# Mutating a minibinder against an Imm7 family immunity protein

The target is an Imm7 family immunity protein from Longimicrobium sp.

Target sequence: MFEYHAWAMLEPEGGSEAEDALADALNARIAELDDATRESFRVTRLNALMVHASGLRNRTQGAVLSLFEWLARECPQAYGLIYFRGEDLGADGLYRFEVMRIHRGTIQYLEDRYFTDAP

Starting binder sequence: DEELLPYMTEDDLARYRILKYKIAYYKRAVERSGSDRDRRLYRLAVQREQALLARVRAKRERRRRRQ

Backbone model:
Amino acid sequence: MFEYHAWAMLEPEGGSEAEDALADALNARIAELDDATRESFRVTRLNALMVHASGLRNRTQGAVLSLFEWLARECPQAYGLIYFRGEDLGADGLYRFEVMRIHRGTIQYLEDRYFTDAP
Amino acid sequence: DEELLPYMTEDDLARYRILKYKIAYYKRAVERSGSDRDRRLYRLAVQREQALLARVRAKRERRRRRQ
């Protein structure tokens, strides 16, 4: 099992024209995903461009991480979090939440501080 | 490691990248804290990376024999 809950605020420099271009590129990349992965994505423009992705899958979905890595490079102003857990990904071998933080053009692994109890 | 990337599936690559991020995090954590917990988690992440790379090397060797 692989569970993910991710979001990013996208604040590109260059005003509405840059935001439109980023939104178009983002939607194009989402459209290229397999159906199940694509269905887990939402892009909203309620005063800001935002992307959300949440799903429960049988296997690790590398395309989710790859898309947010691309966003971090394309939009250094972007910030967000990827909460995830995989049956064989946990640092201690358990099915535990882990975090990737999107900030200042990079993604960084962090330990989760909220769901740290053993199931 | 770069020579193995063409033999990784999307799942292999995702796991590899996650492990690289985790190794970097725990390396810094060990340097700061020196705790037994952080050392164990660092070693576990390295072992998992090595196991993944070993599986990918086996895939590469199978393809080379077919060529």

Every structure and outcome here is a computational prediction, and none has been confirmed by experiment.

## Trial 1: R15->K + K22->L

R15->K + K22->L seems to leave predicted affinity about intact. Both positions lie in the binder's second helix. Lysine at 15 preserves arginine's salt bridge to target D88 but drops its hydrogen bond to T60. Leucine at 22 gives up a salt bridge to target E98 and a hydrogen bond to the L89 backbone, resting against G90 and Y109 instead. Nonpolar contact may make up for the missing polar bonds. The starting sequence remains the working design.

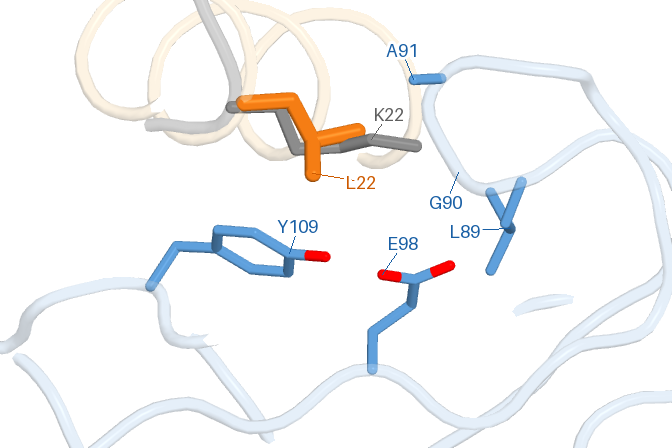
K22->L beside target L89, G90, A91, E98 and Y109, with the old side chain gray, the new one orange and the target's residues blue. These views use one predicted model apiece and draw its polar contacts as dashes; the text follows the consensus of the predictions, so the two can differ.

## Trial 2: E10->L + L44->Y

The E10->L + L44->Y variant is expected to lose much of its affinity. Binder E10 only grazes target G62, A63 and S66, while L44, in the third helix, leans on target D92. The variant cannot be placed reliably on the target, so there are no new contacts to read and no way to tell which mutation is responsible. Neither is kept.

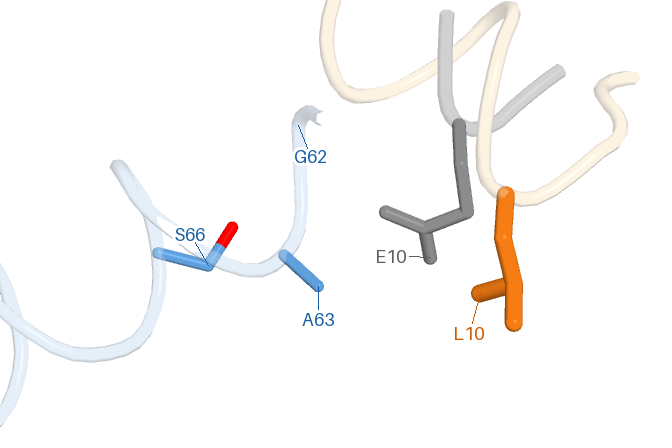
E10->L near target G62, A63 and S66, with the variant laid onto the earlier design's pose.

## Trial 3: A14->F + A24->E

Set against the working design, the A14->F + A24->E variant is predicted to bind better. Alanine at 14 reaches only target G62, whereas phenylalanine also meets F2, T60, L65 and L89, covering a largely hydrophobic patch. Nearby, binder D11 gains a hydrogen bond to target T60. Position 24 has no lasting contact before or after, so the ring is the likelier cause, though the pair is not separated. Both mutations enter the working design.

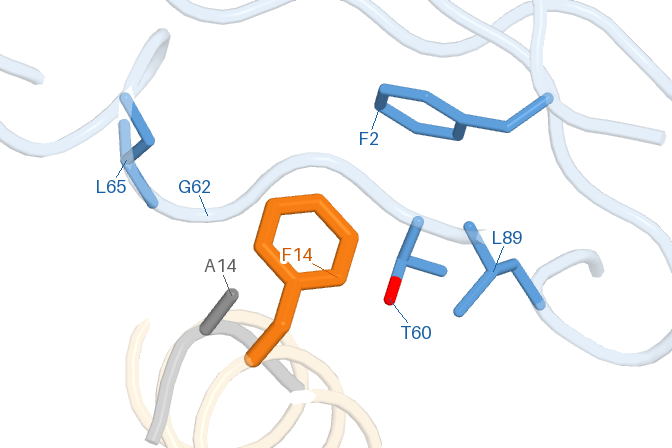
A14->F among target F2, T60, G62, L65 and L89.

## Trial 4: R37->W

With R37->W installed, the design is predicted to be a far weaker binder. R37, in the third helix, forms a salt bridge with target E111. Tryptophan has no charge to offer that carboxylate and finds no stable contact of its own. Binder R15 and R48 also lose hydrogen bonds to the target's backbone. This single change suggests that the charge pair helps seat the binder, and R37 stays.

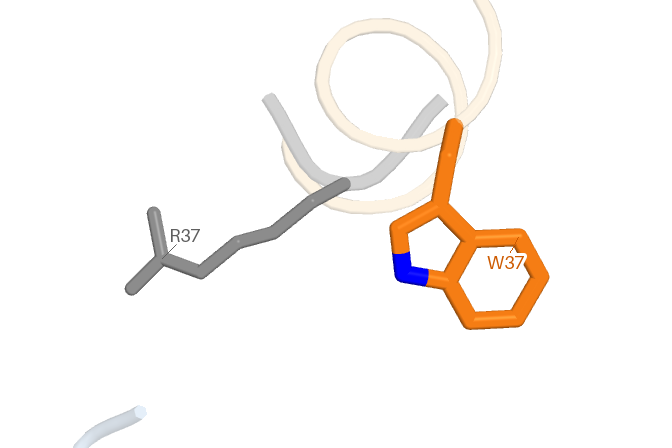
R37->W, with the old binder laid onto the new pose and no target residue close enough to draw.

## Trial 5: K22->H + Y26->A

The K22->H + Y26->A variant loses a great deal of predicted affinity. Histidine at 22 touches target G90, A91 and Y109 and hydrogen bonds to E98, but lacks lysine's salt bridge and its bond to the L89 backbone. Alanine at 26 is too short to replace tyrosine, which lies against target E111 and hydrogen bonds to it. Since trial 1 tolerates losing K22, the missing tyrosine is the stronger suspect, although histidine may also fit poorly. Both are discarded.

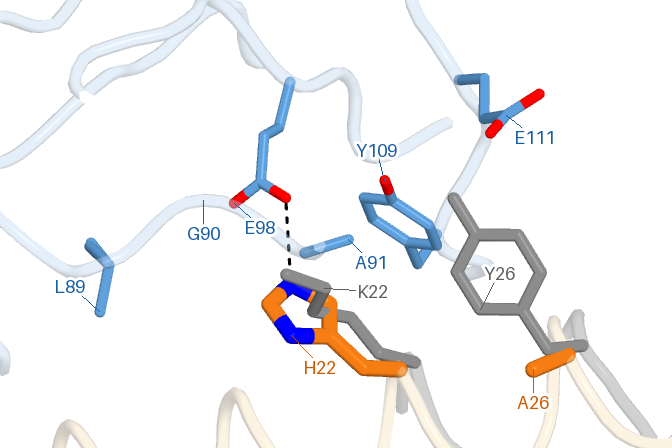
K22->H and Y26->A with target L89, G90, A91, E98, Y109 and E111.

## Trial 6: Y25->L + Y26->R

Y25->L + Y26->R seems to diminish affinity sharply in the prediction. In the working design, Y25 lies across target Y109, L110 and E111, and Y26 hydrogen bonds to E111. The variant yields no trustworthy binding arrangement. Removing both neighboring rings may strip too much surface from this end of the interface, but that is an inference from the old contacts alone. The tyrosines stay.

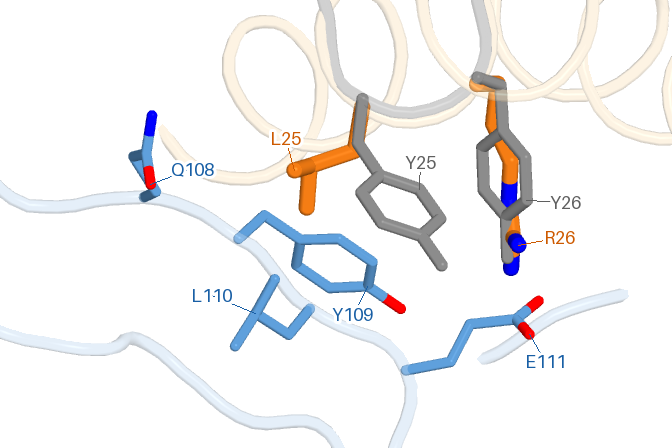
Y25->L and Y26->R near target Q108, Y109, L110 and E111, with the variant laid onto the earlier design's pose.

## Trial 7: Y26->Q + R40->H

The Y26->Q + R40->H variant is expected to lose affinity. Glutamine can form hydrogen bonds, yet here it keeps neither tyrosine's bond to target E111 nor its close contact. Binder position 40, in the third helix, stays clear of the target with either side chain. The visible loss is at 26, where polarity alone seems insufficient, though R40->H could contribute indirectly. The working design is unchanged.

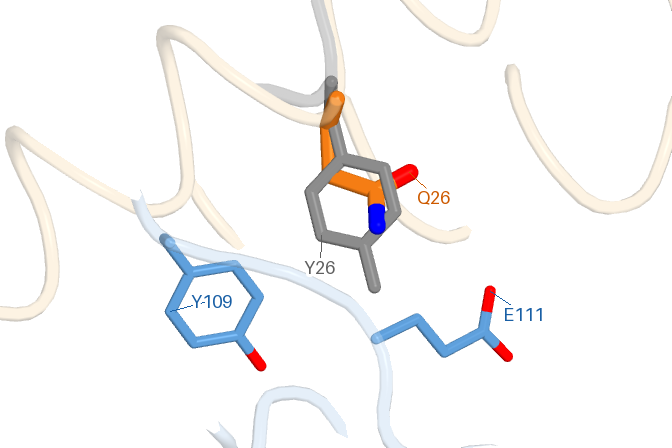
Y26->Q beside target Y109 and E111.

## Trial 8: I18->L

Compared with the working design, the I18->L variant shows superior predicted binding. Isoleucine, midway along the second helix, touches target F84. Leucine retains that contact and adds L89 and Y109. The two are equally large and both hydrophobic, but leucine branches farther from the backbone, which probably suits the shape of this pocket. It also generally favors helices more. L18 is carried forward.

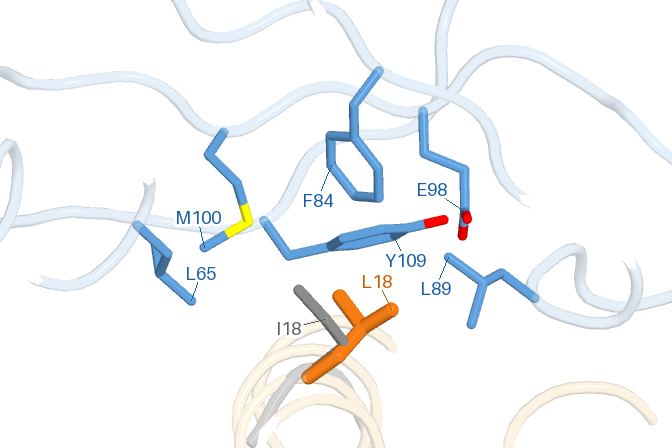
I18->L among target L65, F84, L89, E98, M100 and Y109.

## Trial 9: E10->D + L13->Y

With E10->D + L13->Y installed, the design is predicted to be a far better binder. Neither old residue, near the start of the second helix, holds onto the target in the working design. The shorter aspartate settles against target G62 and hydrogen bonds to the backbone of G62 and A63, with its own backbone also bonding to G62. A carboxylate is well suited to the exposed amides at the beginning of a helix like this one.

Y13 lies along target G62 and S66 and hydrogen bonds to E69. Binder F14 also gains target Q61, F84 and M100 while leaving L89. Either mutation could drive the improvement, and both join the working design.

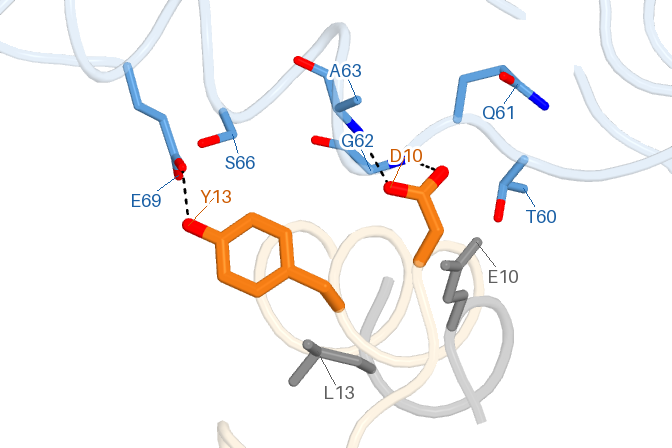
E10->D and L13->Y with target T60, Q61, G62, A63, S66 and E69.

## Trial 10: Y26->W + L41->R

The Y26->W + L41->R variant roughly keeps its predicted affinity. Tryptophan still rests on target E111 but loses tyrosine's hydrogen bond and its contact with Y109. In the third helix, L41 only brushes target A91 and E111, while arginine sits against A91 and forms a salt bridge with E111. Binder Y25 gains a hydrogen bond to that glutamate too. Gains and losses may cancel, and the pair is not adopted.

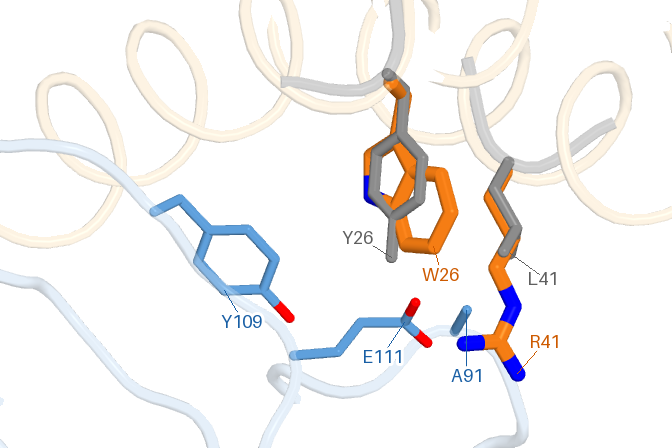
Y26->W and L41->R beside target A91, Y109 and E111.

## Trial 11: K22->F + Y25->H

K22->F + Y25->H seems to cut predicted affinity severely. Phenylalanine touches target G90, A91, E98 and Y109, putting a nonpolar ring beside the carboxylate that lysine paired with. Histidine at 25 keeps target Y109 and hydrogen bonds to E111, but loses L110. Elsewhere, binder D38 comes close to the like-charged E111, and D10 lets go of target G62. Ring bulk at 22 or reduced coverage at 25 may unsettle the whole helix. Neither is kept.

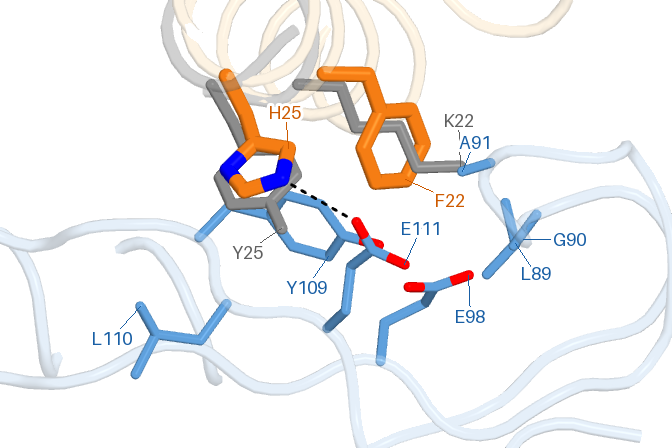
K22->F and Y25->H with target L89, G90, A91, E98, Y109, L110 and E111.

## Trial 12: F14->A + R48->F

The F14->A + R48->F variant is expected to suffer a large loss of affinity. Returning to alanine leaves position 14 touching only target G62, vacating the patch around F2, L65, F84 and M100. In the third helix, R48 donates hydrogen bonds to the backbone of target L89 and G90, which a phenylalanine side chain cannot do; it merely skims G90. Binder D10 loses its hold on target G62 as well. Both mutations remove plausible anchors, and both are dropped.

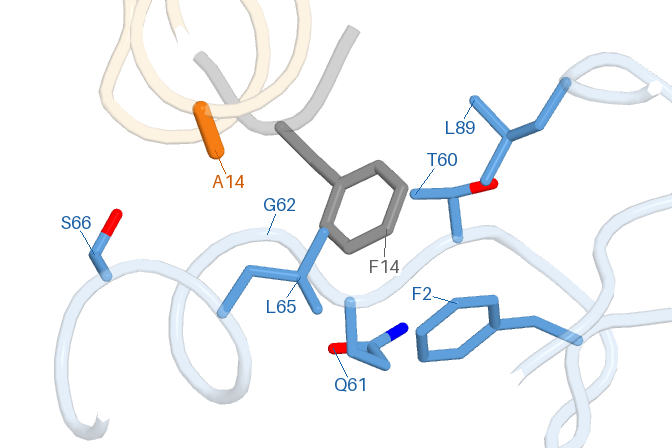
F14->A among target F2, T60, Q61, G62, L65, S66 and L89.

## Trial 13: F14->M + R15->I

Set against the working design, the F14->M + R15->I variant is predicted to bind far worse. Methionine is hydrophobic but lacks phenylalanine's broad, rigid face, and isoleucine cannot replace the salt bridge from R15 to target D88. These explanations remain tentative because the modelled complex is too uncertain to show new contacts. F14 and R15 remain.

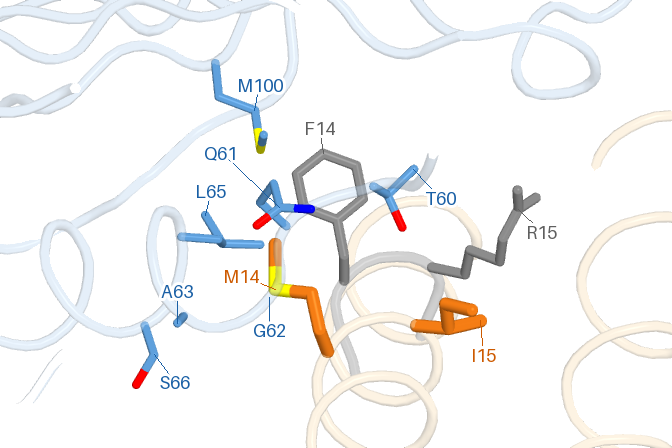
F14->M and R15->I near target T60, Q61, G62, A63, L65, S66 and M100, with the variant laid onto the earlier design's pose.

## Trial 14: D11->Q + L18->Y

With D11->Q + L18->Y installed, the design is predicted to be a much poorer binder. D11 hydrogen bonds to target T60, including its backbone, while glutamine hardly reaches it. Tyrosine at 18 keeps leucine's partners and adds hydrogen bonds to target E98 and the G90 backbone. However, the binder shifts: D10 leaves target G62, and R17 approaches the like-charged target R73. A lost anchor, an oversized ring or both may outweigh the new bonds. The pair is set aside.

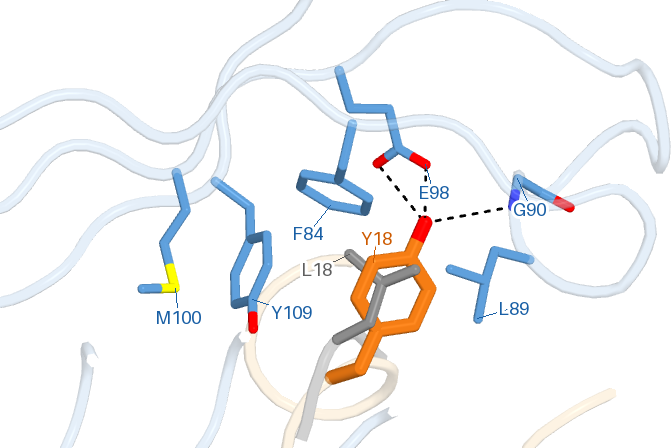
L18->Y among target F84, L89, G90, E98, M100 and Y109.

## Trial 15: F14->L + Y26->R

The F14->L + Y26->R variant loses predicted affinity by a wide margin. Leucine retains target T60, G62 and L65 but misses F2, Q61, F84 and M100, and binder D10 again detaches from G62. Arginine at 26 makes a salt bridge to target E111 but gives up tyrosine's contact with Y109. The new charge pair apparently cannot compensate for the lost aromatic surface, so the working design stands.

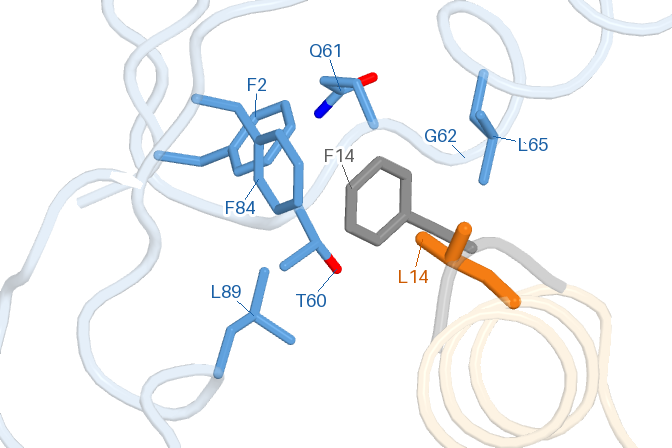
F14->L among target F2, T60, Q61, G62, L65, F84 and L89.

## Trial 16: E31->A

E31->A seems to lower predicted affinity greatly. Neither side chain at this second-helix position has a persistent contact with the target. Small changes appear elsewhere, as binder K22 loses its hydrogen bond to the target L89 backbone and Y26 slips off Y109, but the contacts do not explain so large a drop. E31 is retained.

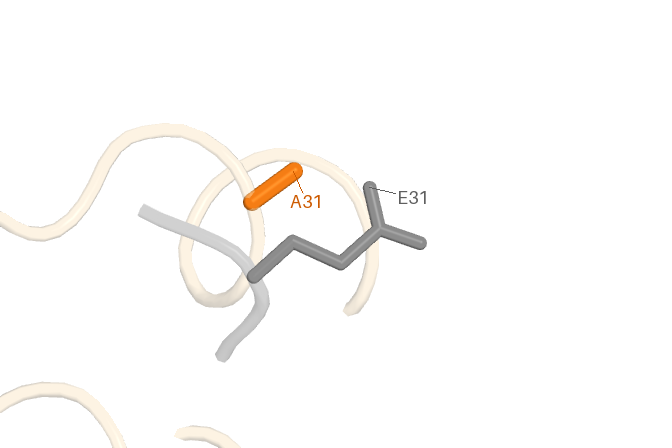
E31->A, with no target residue close enough to draw.

## Trial 17: R15->S + Y26->R

The R15->S + Y26->R variant is expected to lose a large share of its affinity. Serine is short and uncharged, so the salt bridge to target D88 disappears and contact with L89 becomes marginal. R26 again pairs with target E111 without reaching Y109. Lysine's tolerance in trial 1 suggests that positive charge matters at 15, but Y26->R also appears in other poorly faring variants and may share the blame. Neither is kept.

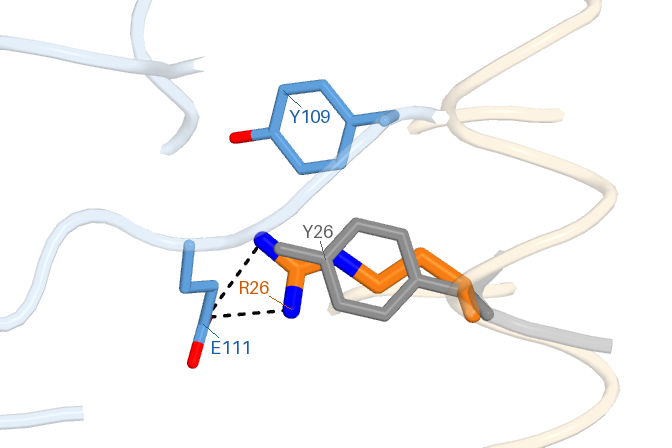
Y26->R beside target Y109 and E111.

## The resulting design

The best design comes from trial 9 and carries E10->D + L13->Y + A14->F + I18->L + A24->E. It is predicted to bind far better than the starting sequence, with a confidently modelled interface.

Final binder sequence: DEELLPYMTDDDYFRYRLLKYKIEYYKRAVERSGSDRDRRLYRLAVQREQALLARVRAKRERRRRRQ

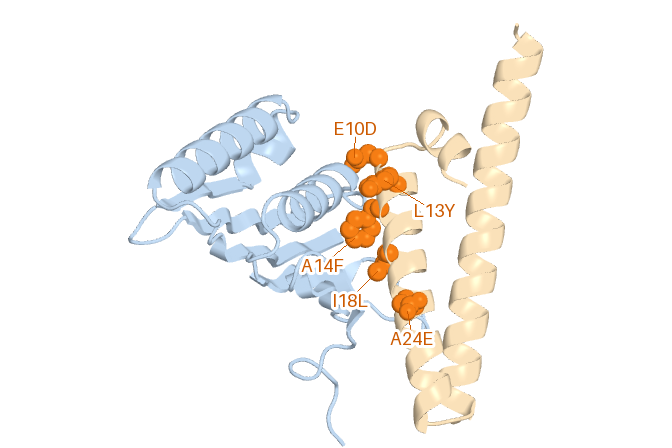
The whole final complex, with the target pale blue, the binder pale orange and the side chains that differ from the start as orange spheres.

## What this target wants from a binder

The predictions favor a hydrophobic center on the binder's second helix: phenylalanine at 14 against target F2, L65, F84 and M100, and leucine at 18 against F84, L89 and Y109. At one end, they favor the short aspartates D10 and D11 bonding to the target's T60 to A63 stretch. Binder Y13, R17 and Y21 all engage target E69, though the latter two are never varied.

At the other end, they favor aromatic residues at 25 and 26 along target Y109 to E111, with tryptophan tolerated at 26 alongside R41. Positive side chains suit binder 15 and 37, facing target D88 and E111, and R48 bonds to the target's L89 and G90 backbone. Lysine at 22 pairs with target E98, although leucine is tolerated there alongside K15.

The predictions argue against removing the charge at 37 or replacing E31 with alanine, despite its lack of contacts. More tentatively, since these mutations come in pairs, they disfavor smaller side chains at 14, rings at 18 or 22, neutral residues at 15 and nonaromatic ones at 26. An added hydrogen bond or salt bridge is no assurance of better predicted binding when existing anchors are lost along the way.